Designing a nanobody against a tail assembly chaperone

The target was a tail assembly chaperone: MFDVTTLSKRYFGLRLTVEADDGKRDIDLEIEPPKLKTMKRLMALSKSGEDENQIDMLTDAMQKLLSKNKSGYKVPRELIEELNFDELQAILEAFLSWIAEVQNQKN

The starting nanobody, numbered sequentially along its chain, was: DVQLQESGGGLVQAGGSLRLSCAASGSTDSIFFSGWWRQAPGKEREFVARINWFGYIRLADSVKGRFTISIDSAENTLALQMNRLKPEDTAVYYCFALSFGYYWGQGTQVTVSS

Computed backbone of the complex, before any changes:
């Protein structure tokens, strides 16, 4: 019987550095591979352009994505909302590239 | 699956321009970003440019100010406008797309003569 729970897990390492009133703070996350449902939601956002609903949906999707991590840290929505758009794009591009590299290795 | 077909390569004199095109077919609604890599003889493959599904662009430092990348979503085509070409731009240029994997075209030769 094949037991998927015995498979090695790979994590995407992400460090977020935020400036708080009391100084810089680093948050290190080990993000789980996403479910197909999560990936489909992200792709659906590309068709809506840059309206306000798309930004809110992207923020929600990113919060859920990053909150699926090894330590069980629930990423506050406020932390995502403090990222500028370039930072959010850079995180998403790095994550998607990582997913694609893992997929290519198995093929 | 995504299928990619490059066109527009050729021979050009230094200082000249070329425009590469990449036609995408198949599951094109699933592309997160796309772009161009190049490989000169005897060298490792080198990043050139990419654009993501929000329209954000990144260019390699070696081509900034000379190359422009754009996408025509109505035609499912990706373009690379290459201006002020140099002999060191000589390479096979590969179109790529990131979806649920990396997909690559067959490549198109660009040769810049001095």
């Amino acid at each position: 019987m094949f037991d998927v729970t015995t498979l090695s897990k790979r994590y995407f390492g992400l460090r977020l550095t935020v400036e708080a009133d009391d100084g810089k703070r680093d948050i290190d996350l080990e993000i789980e591979p996403p479910k197909l449902k999560t990936m489909k939601r992200l792709m659906a956002l590309s068709k809506s352009g840059e309206d306000e609903n798309q930004i809110d949906m992207l923020t929600d999707a990113m919060q859920k994505l990053l909150s699926k991590n090894k330590s069980g840290y629930k990423v506050p929505r406020e932390l995502i909302e403090e990222l500028n758009f370039d930072e959010l794009q850079a995180i998403l591009e790095a994550f998607l590239s990582w997913i694609a590299e893992v997929q290519n290795q198995k093929n | 699956d995504v299928q990619l077909q490059e066109s527009g390569g050729g021979l050009v004199q230094a200082g000249g321009s070329l425009r590469l095109s990449c036609a995408a077919s198949g599951s094109t609604d699933s592309i997160f970003f796309s772009g161009w890599w190049r490989q000169a003889p005897g060298k490792e493959r080198e990043f050139v440019a990419r654009i993501n599904w929000f329209g954000y662009i990144r260019l390699a430092d070696s081509v900034k100010g000379r190359f422009t990348i754009s996408i025509d979503s109505a035609e499912n085509t990706l373009a690379l406008q290459m201006n002020r070409l140099k002999p060191e731009d000589t390479a096979v240029y590969y179109c790529f797309a990131l979806s649920f994997g990396y997909y690559w075209g067959q490549g198109t030769q660009v040769t810049v003569s001095s």

Every structure and binding outcome described here was computed rather than measured.

The first variant changed the binder's serine 30 to glycine, in CDR1. Ser30 had no assignable contacts, because the starting design could not be placed reliably on the target. Put simply, the replacement was predicted to make the binder stick more tightly, and this variant became the running best. Gly30 only grazed the target's Met43 and Ser46, so the benefit may have come from extra room or backbone freedom.

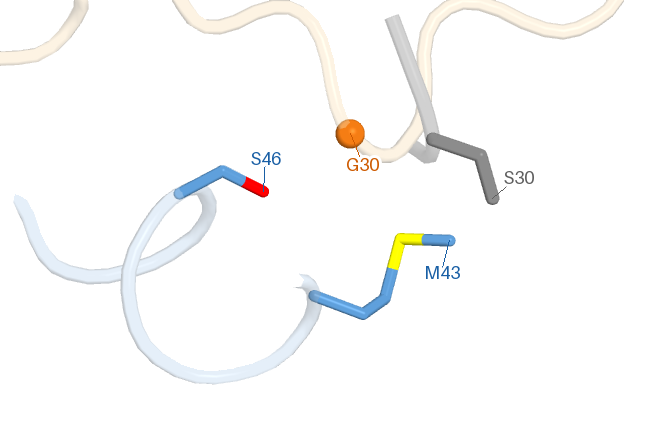
Serine 30 to glycine near target Met43 and Ser46, with the old side chain gray, the new residue orange and the target's residues blue. Here and below, any dashes link polar atoms that lie close in one sampled model; the text counts only contacts that most of the models share.

The second variant changed phenylalanine 54 to tyrosine in CDR2, with phenylalanine 100 to leucine and tyrosine 102 to phenylalanine in CDR3. On the target, Phe54 had rested against Gln54 and Phe85, Phe100 against Met39, Leu42, Met43 and Leu96, and Tyr102 against Ser97. The predicted outcome was a large loss of affinity. No dependable pose remained, and the loss could not be assigned to any one of these conservative replacements.

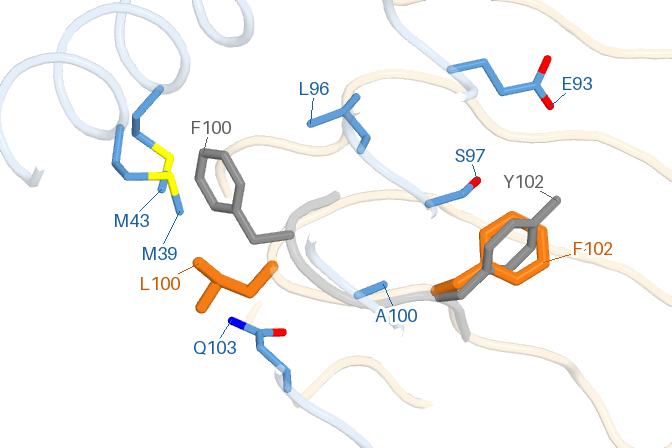
Phenylalanine 100 to leucine and tyrosine 102 to phenylalanine, laid onto the earlier pose near target Met39, Met43, Leu96 and Ser97.

Next came tyrosine 56 to arginine in CDR2, with leucine 98 to methionine and phenylalanine 100 to tyrosine in CDR3. Tyr56 had contacted the target's Phe85 and Gln89 and hydrogen-bonded to Asp86, Leu98 had met its Glu93 and Leu96, and Phe100 had covered the hydrophobic patch around Leu42. Against the running best, modelled binding was worse. The binder's position became uncertain. A hydroxyl may suit that patch poorly, but this was not tested alone.

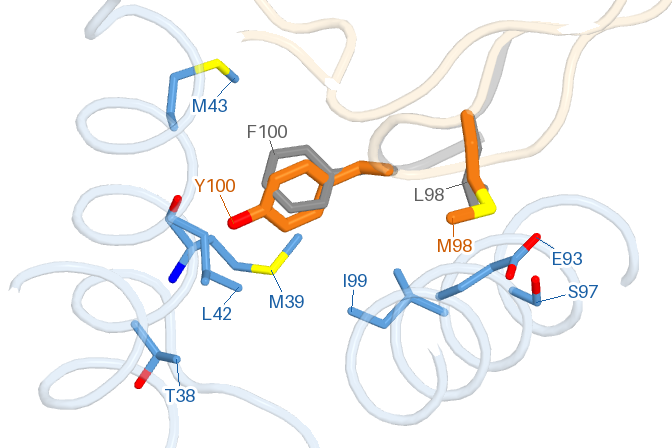
Phenylalanine 100 to tyrosine and leucine 98 to methionine, laid onto the earlier pose near target Met39, Leu42, Met43 and Glu93.

The fourth variant changed only phenylalanine 54 to arginine, replacing the ring beside the target's Gln54 and Phe85. This sharply lowered the predicted affinity. No convincing complex formed, probably because a flexible, charged side chain was a poor substitute for a ring against Phe85.

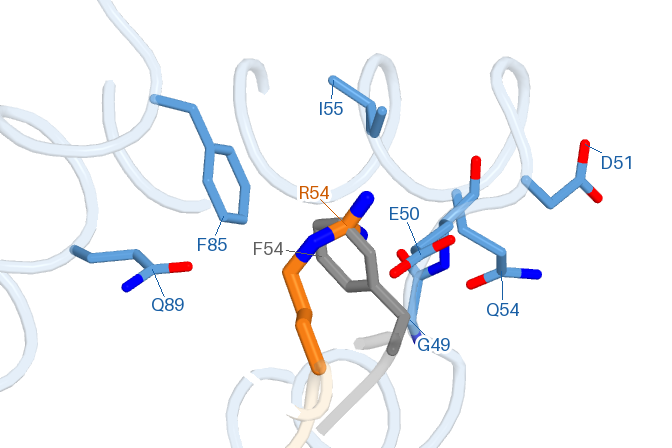
Phenylalanine 54 to arginine near target Gln54, Phe85 and Gln89.

In CDR1, phenylalanine 33 to histidine altered a ring that lay across the target's Gln89, Leu92, Glu93 and Leu96. Predicted binding was far worse than that of the running best. The binder lost its defined pose, suggesting that the two leucines needed a larger, less polar partner.

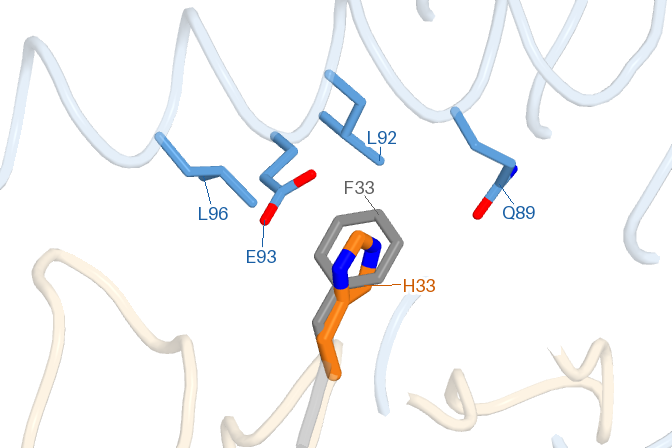
Phenylalanine 33 to histidine, laid onto the earlier pose near target Gln89, Leu92, Glu93 and Leu96.

The sixth variant paired phenylalanine 54 to tryptophan with tyrosine 56 to threonine. Both original rings had leaned on the target's Phe85. The resulting binder was expected to stick less tightly. It could not be placed with confidence, leaving open whether the enlarged ring, the removed ring or both mattered.

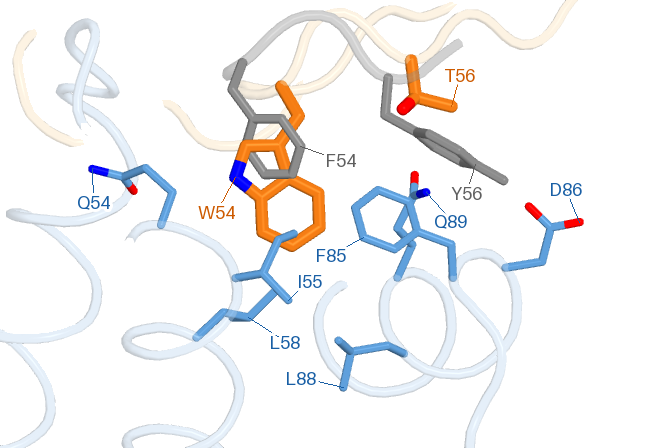
Phenylalanine 54 to tryptophan and tyrosine 56 to threonine near target Gln54, Phe85, Asp86 and Gln89.

Another variant combined phenylalanine 32 to tryptophan in CDR1 with phenylalanine 100 to methionine and glycine 101 to histidine. Phe32 had touched the target's Ser46 and shared its Leu42 and Leu96 with Phe100, while Gly101 had skimmed its Ala100 and Gln103. The prediction was a loss of affinity. With no trustworthy pose, contacts could not explain why.

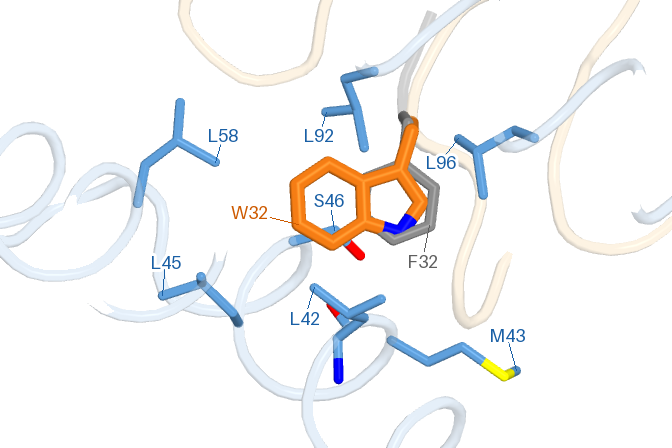
Phenylalanine 32 to tryptophan near target Leu42, Ser46 and Leu96.

The eighth variant changed tryptophan 53 to lysine in CDR2. Trp53 had nestled against the target's Leu45, Ser46, Gln54, Leu58 and Leu92, hydrogen-bonding to Gln54 and the Leu45 backbone. Computed binding fell below that of the running best. Lys53 hydrogen-bonded to the Leu45 and Ser46 backbones but packed only against Ser46. Elsewhere, the binder's Tyr102 gained a hydrogen bond to Ser97, its Tyr56 lost the one to Asp86, and its Leu98 left Glu93. The new polar contacts apparently did not repay these losses.

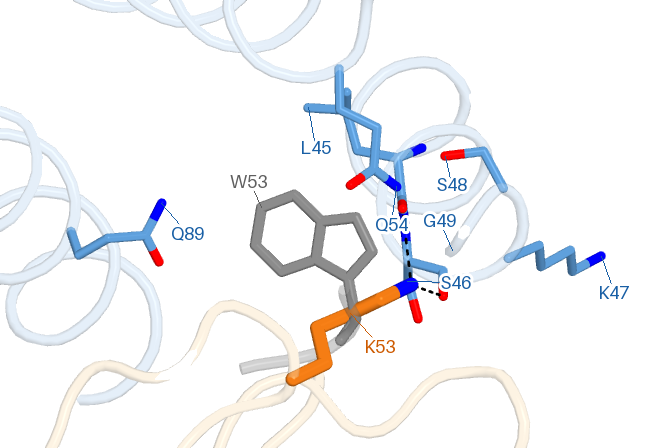
Tryptophan 53 to lysine near target Leu45, Ser46 and Gln54.

Tyrosine 56 to glycine removed the side chain that met the target's Phe85, Asp86 and Gln89. This lowered the modelled affinity. The pose became unreliable, perhaps because nothing else filled the vacated surface or because the loop loosened.

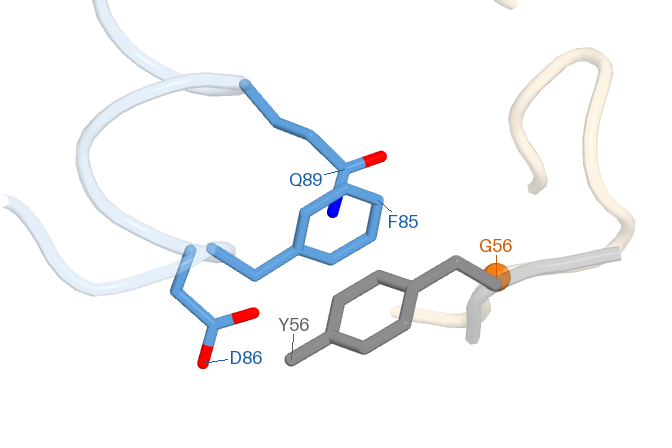
Tyrosine 56 to glycine near target Phe85, Asp86 and Gln89.

The tenth variant changed tryptophan 53 to asparagine, tyrosine 56 to isoleucine and, in CDR3, serine 99 to threonine. Trp53 had covered the target's leucines around Leu58, Tyr56 had bonded to Asp86, and Ser99 had brushed Leu96. Binding was predicted to be much worse than that of the running best. No clear pose emerged; removing two aromatic side chains at once was a plausible cause.

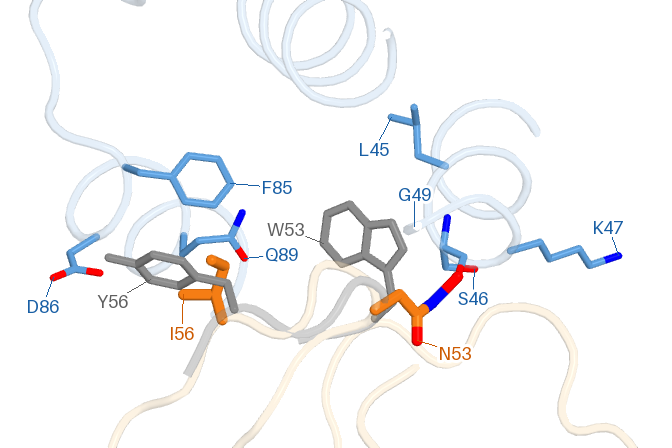
Tryptophan 53 to asparagine and tyrosine 56 to isoleucine near target Leu45, Ser46, Phe85 and Asp86.

Tryptophan 53 to isoleucine was then tried alone, replacing the ring against the target's Leu45, Leu58 and Leu92. In short, the binder was predicted to hold on less tightly. Its placement was doubtful, suggesting that isoleucine, although hydrophobic, was too small to cover those leucines unaided.

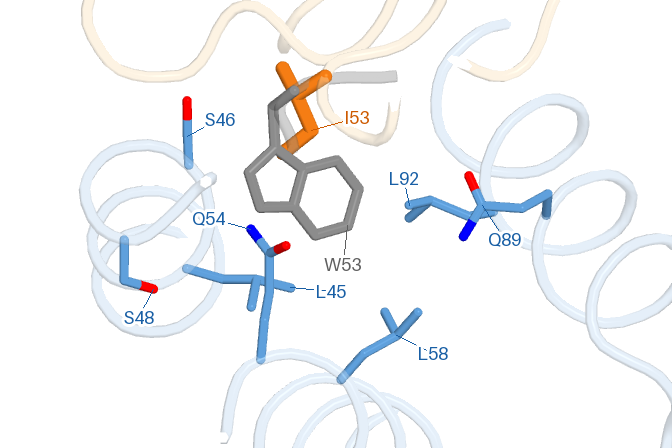
Tryptophan 53 to isoleucine near target Leu45, Leu58 and Leu92.

The twelfth variant changed glycine 30 to alanine, phenylalanine 54 to leucine and tyrosine 56 to glutamine. Gly30 had lain close to the target's Met43 and Ser46, and both rings had touched Phe85. The computed outcome was weaker affinity. The complex was too uncertain to separate crowding at position 30 from lost aromatic packing.

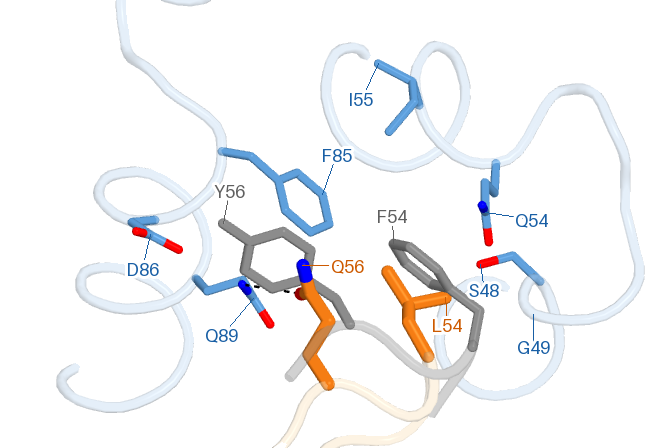
Phenylalanine 54 to leucine and tyrosine 56 to glutamine near target Gln54, Phe85 and Asp86.

The thirteenth variant changed tryptophan 53 to isoleucine, phenylalanine 54 to tryptophan and tyrosine 56 to serine. The old rings had together spanned the target from Leu45 and Leu58 to Phe85 and Asp86. Against the running best, predicted binding was better, and all three replacements were carried forward.

Ile53 packed only against the target's Ser46, and Ser56 lightly touched Asp86 and Gln89. Trp54, however, hydrogen-bonded to the target's Gln54 and reached Leu58, Phe85, Gln89 and Leu92. The binder's Gly30 gained a backbone hydrogen bond to Ser46 and its Phe32 reached Leu45 and Leu92, while its Leu98 left Glu93. Ile53 and Trp54 had each appeared in a losing variant, so they may have depended on each other, the smaller residue making room for a larger neighbor that took over part of its work. Ser56 may also have contributed.

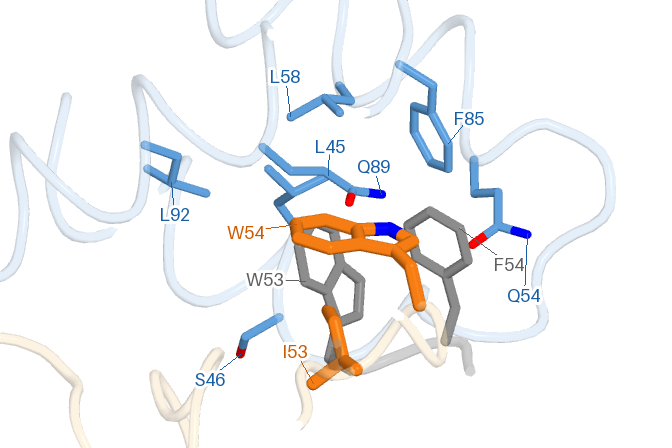
Tryptophan 53 to isoleucine and phenylalanine 54 to tryptophan near target Ser46, Gln54, Leu58, Phe85 and Leu92.

Serine 99 to glutamate altered a residue that made only glancing contact with the target's Leu96. It greatly lowered the expected affinity. The binder no longer had a settled pose, possibly because a longer, charged side chain was hard to accommodate beside a hydrophobic surface.

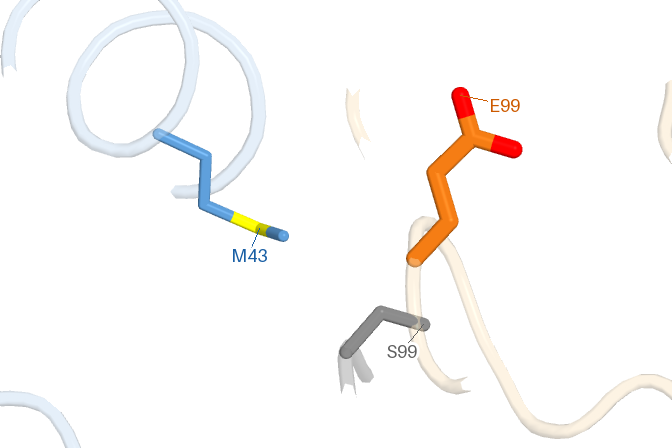
Serine 99 to glutamate near target Met43.

The next variant changed serine 34 to threonine in CDR1, isoleucine 57 to threonine in CDR2 and glycine 101 to valine. Ser34 and Ile57 had made no lasting target contact, and Gly101 had grazed the target's Ala100 and Gln103. Predicted binding was about on par with that of the running best, which was kept. Neither threonine engaged the target steadily, and Val101 added only a faint touch on Asn104, consistent with little change.

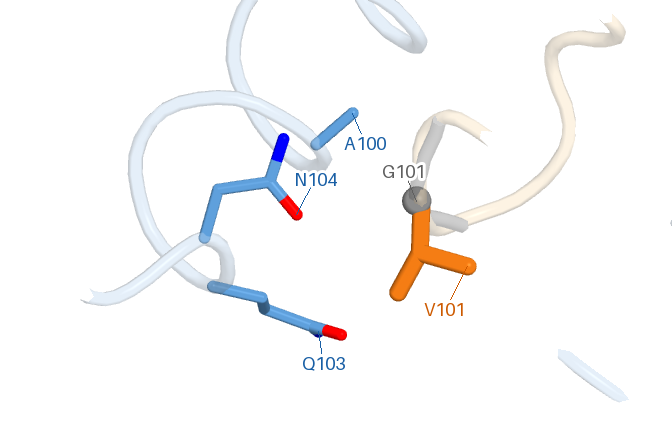
Glycine 101 to valine near target Ala100, Gln103 and Asn104.

Serine 34 to threonine was then paired with asparagine 52 to serine in CDR2. Ser34 had lacked a steady partner, while Asn52 had hydrogen-bonded to the target's Gln89. Together, the replacements were predicted to make the binder stick much more tightly, and both were kept. Ser52 retained the bond to Gln89, and Thr34 still made no steady contact. The binder's Phe33 gained packing against Gln89, while its Trp54 reached Leu45 and hydrogen-bonded to Ser48. The shorter Ser52 may have let the loops settle closer, but neither replacement was tested alone.

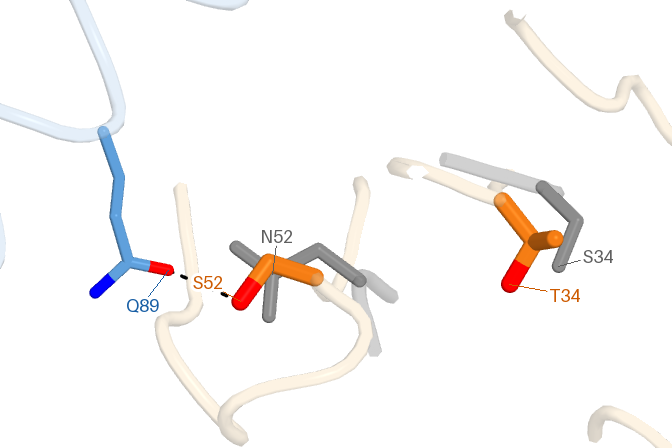
Asparagine 52 to serine and serine 34 to threonine, with target Gln89.

This variant was the overall best, predicted to bind far better than the start and with a confidently modelled interface. It carried Gly30, Thr34, Ser52, Ile53, Trp54 and Ser56: DVQLQESGGGLVQAGGSLRLSCAASGSTDGIFFTGWWRQAPGKEREFVARISIWGSIRLADSVKGRFTISIDSAENTLALQMNRLKPEDTAVYYCFALSFGYYWGQGTQVTVSS

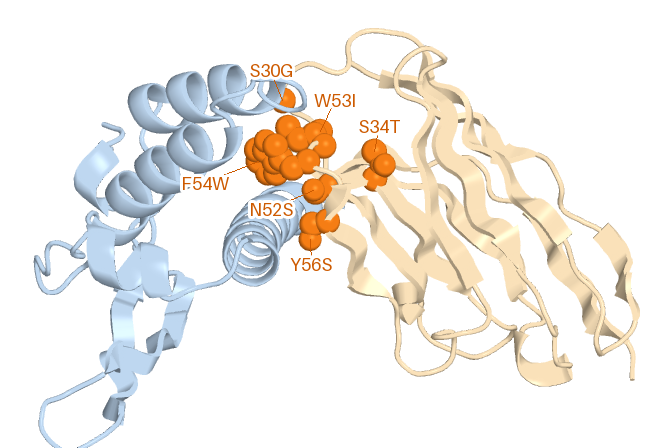
The final complex, with the target pale blue, the binder pale orange and side chains that differ from the start as orange spheres.

The predictions favored large hydrophobic side chains against this target's helices. The binder's Phe32, Phe33, Leu98 and Phe100 converged on the target's Leu96, with Phe100 also covering Met39, Leu42, Met43 and Ile99. In CDR2, they favored Trp54 against the target's Leu45, Leu58, Phe85 and Leu92, accompanied by the smaller Ser52, Ile53 and Ser56.

Polar contacts surrounded this core. The binder's Gly30 backbone, Ser52, Ser56 and Tyr102 hydrogen-bonded to the target's Ser46, Gln89, Asp86 and Ser97, respectively. Its Asp29 formed a salt bridge with Lys47, and its Arg50 and Arg58 with Glu93, although those positions were never varied.

The predictions disfavored histidine at binder position 33, the charged side chains tried at 53, 54 and 99, and shrinking a CDR2 aromatic residue without a neighbor able to take over its packing.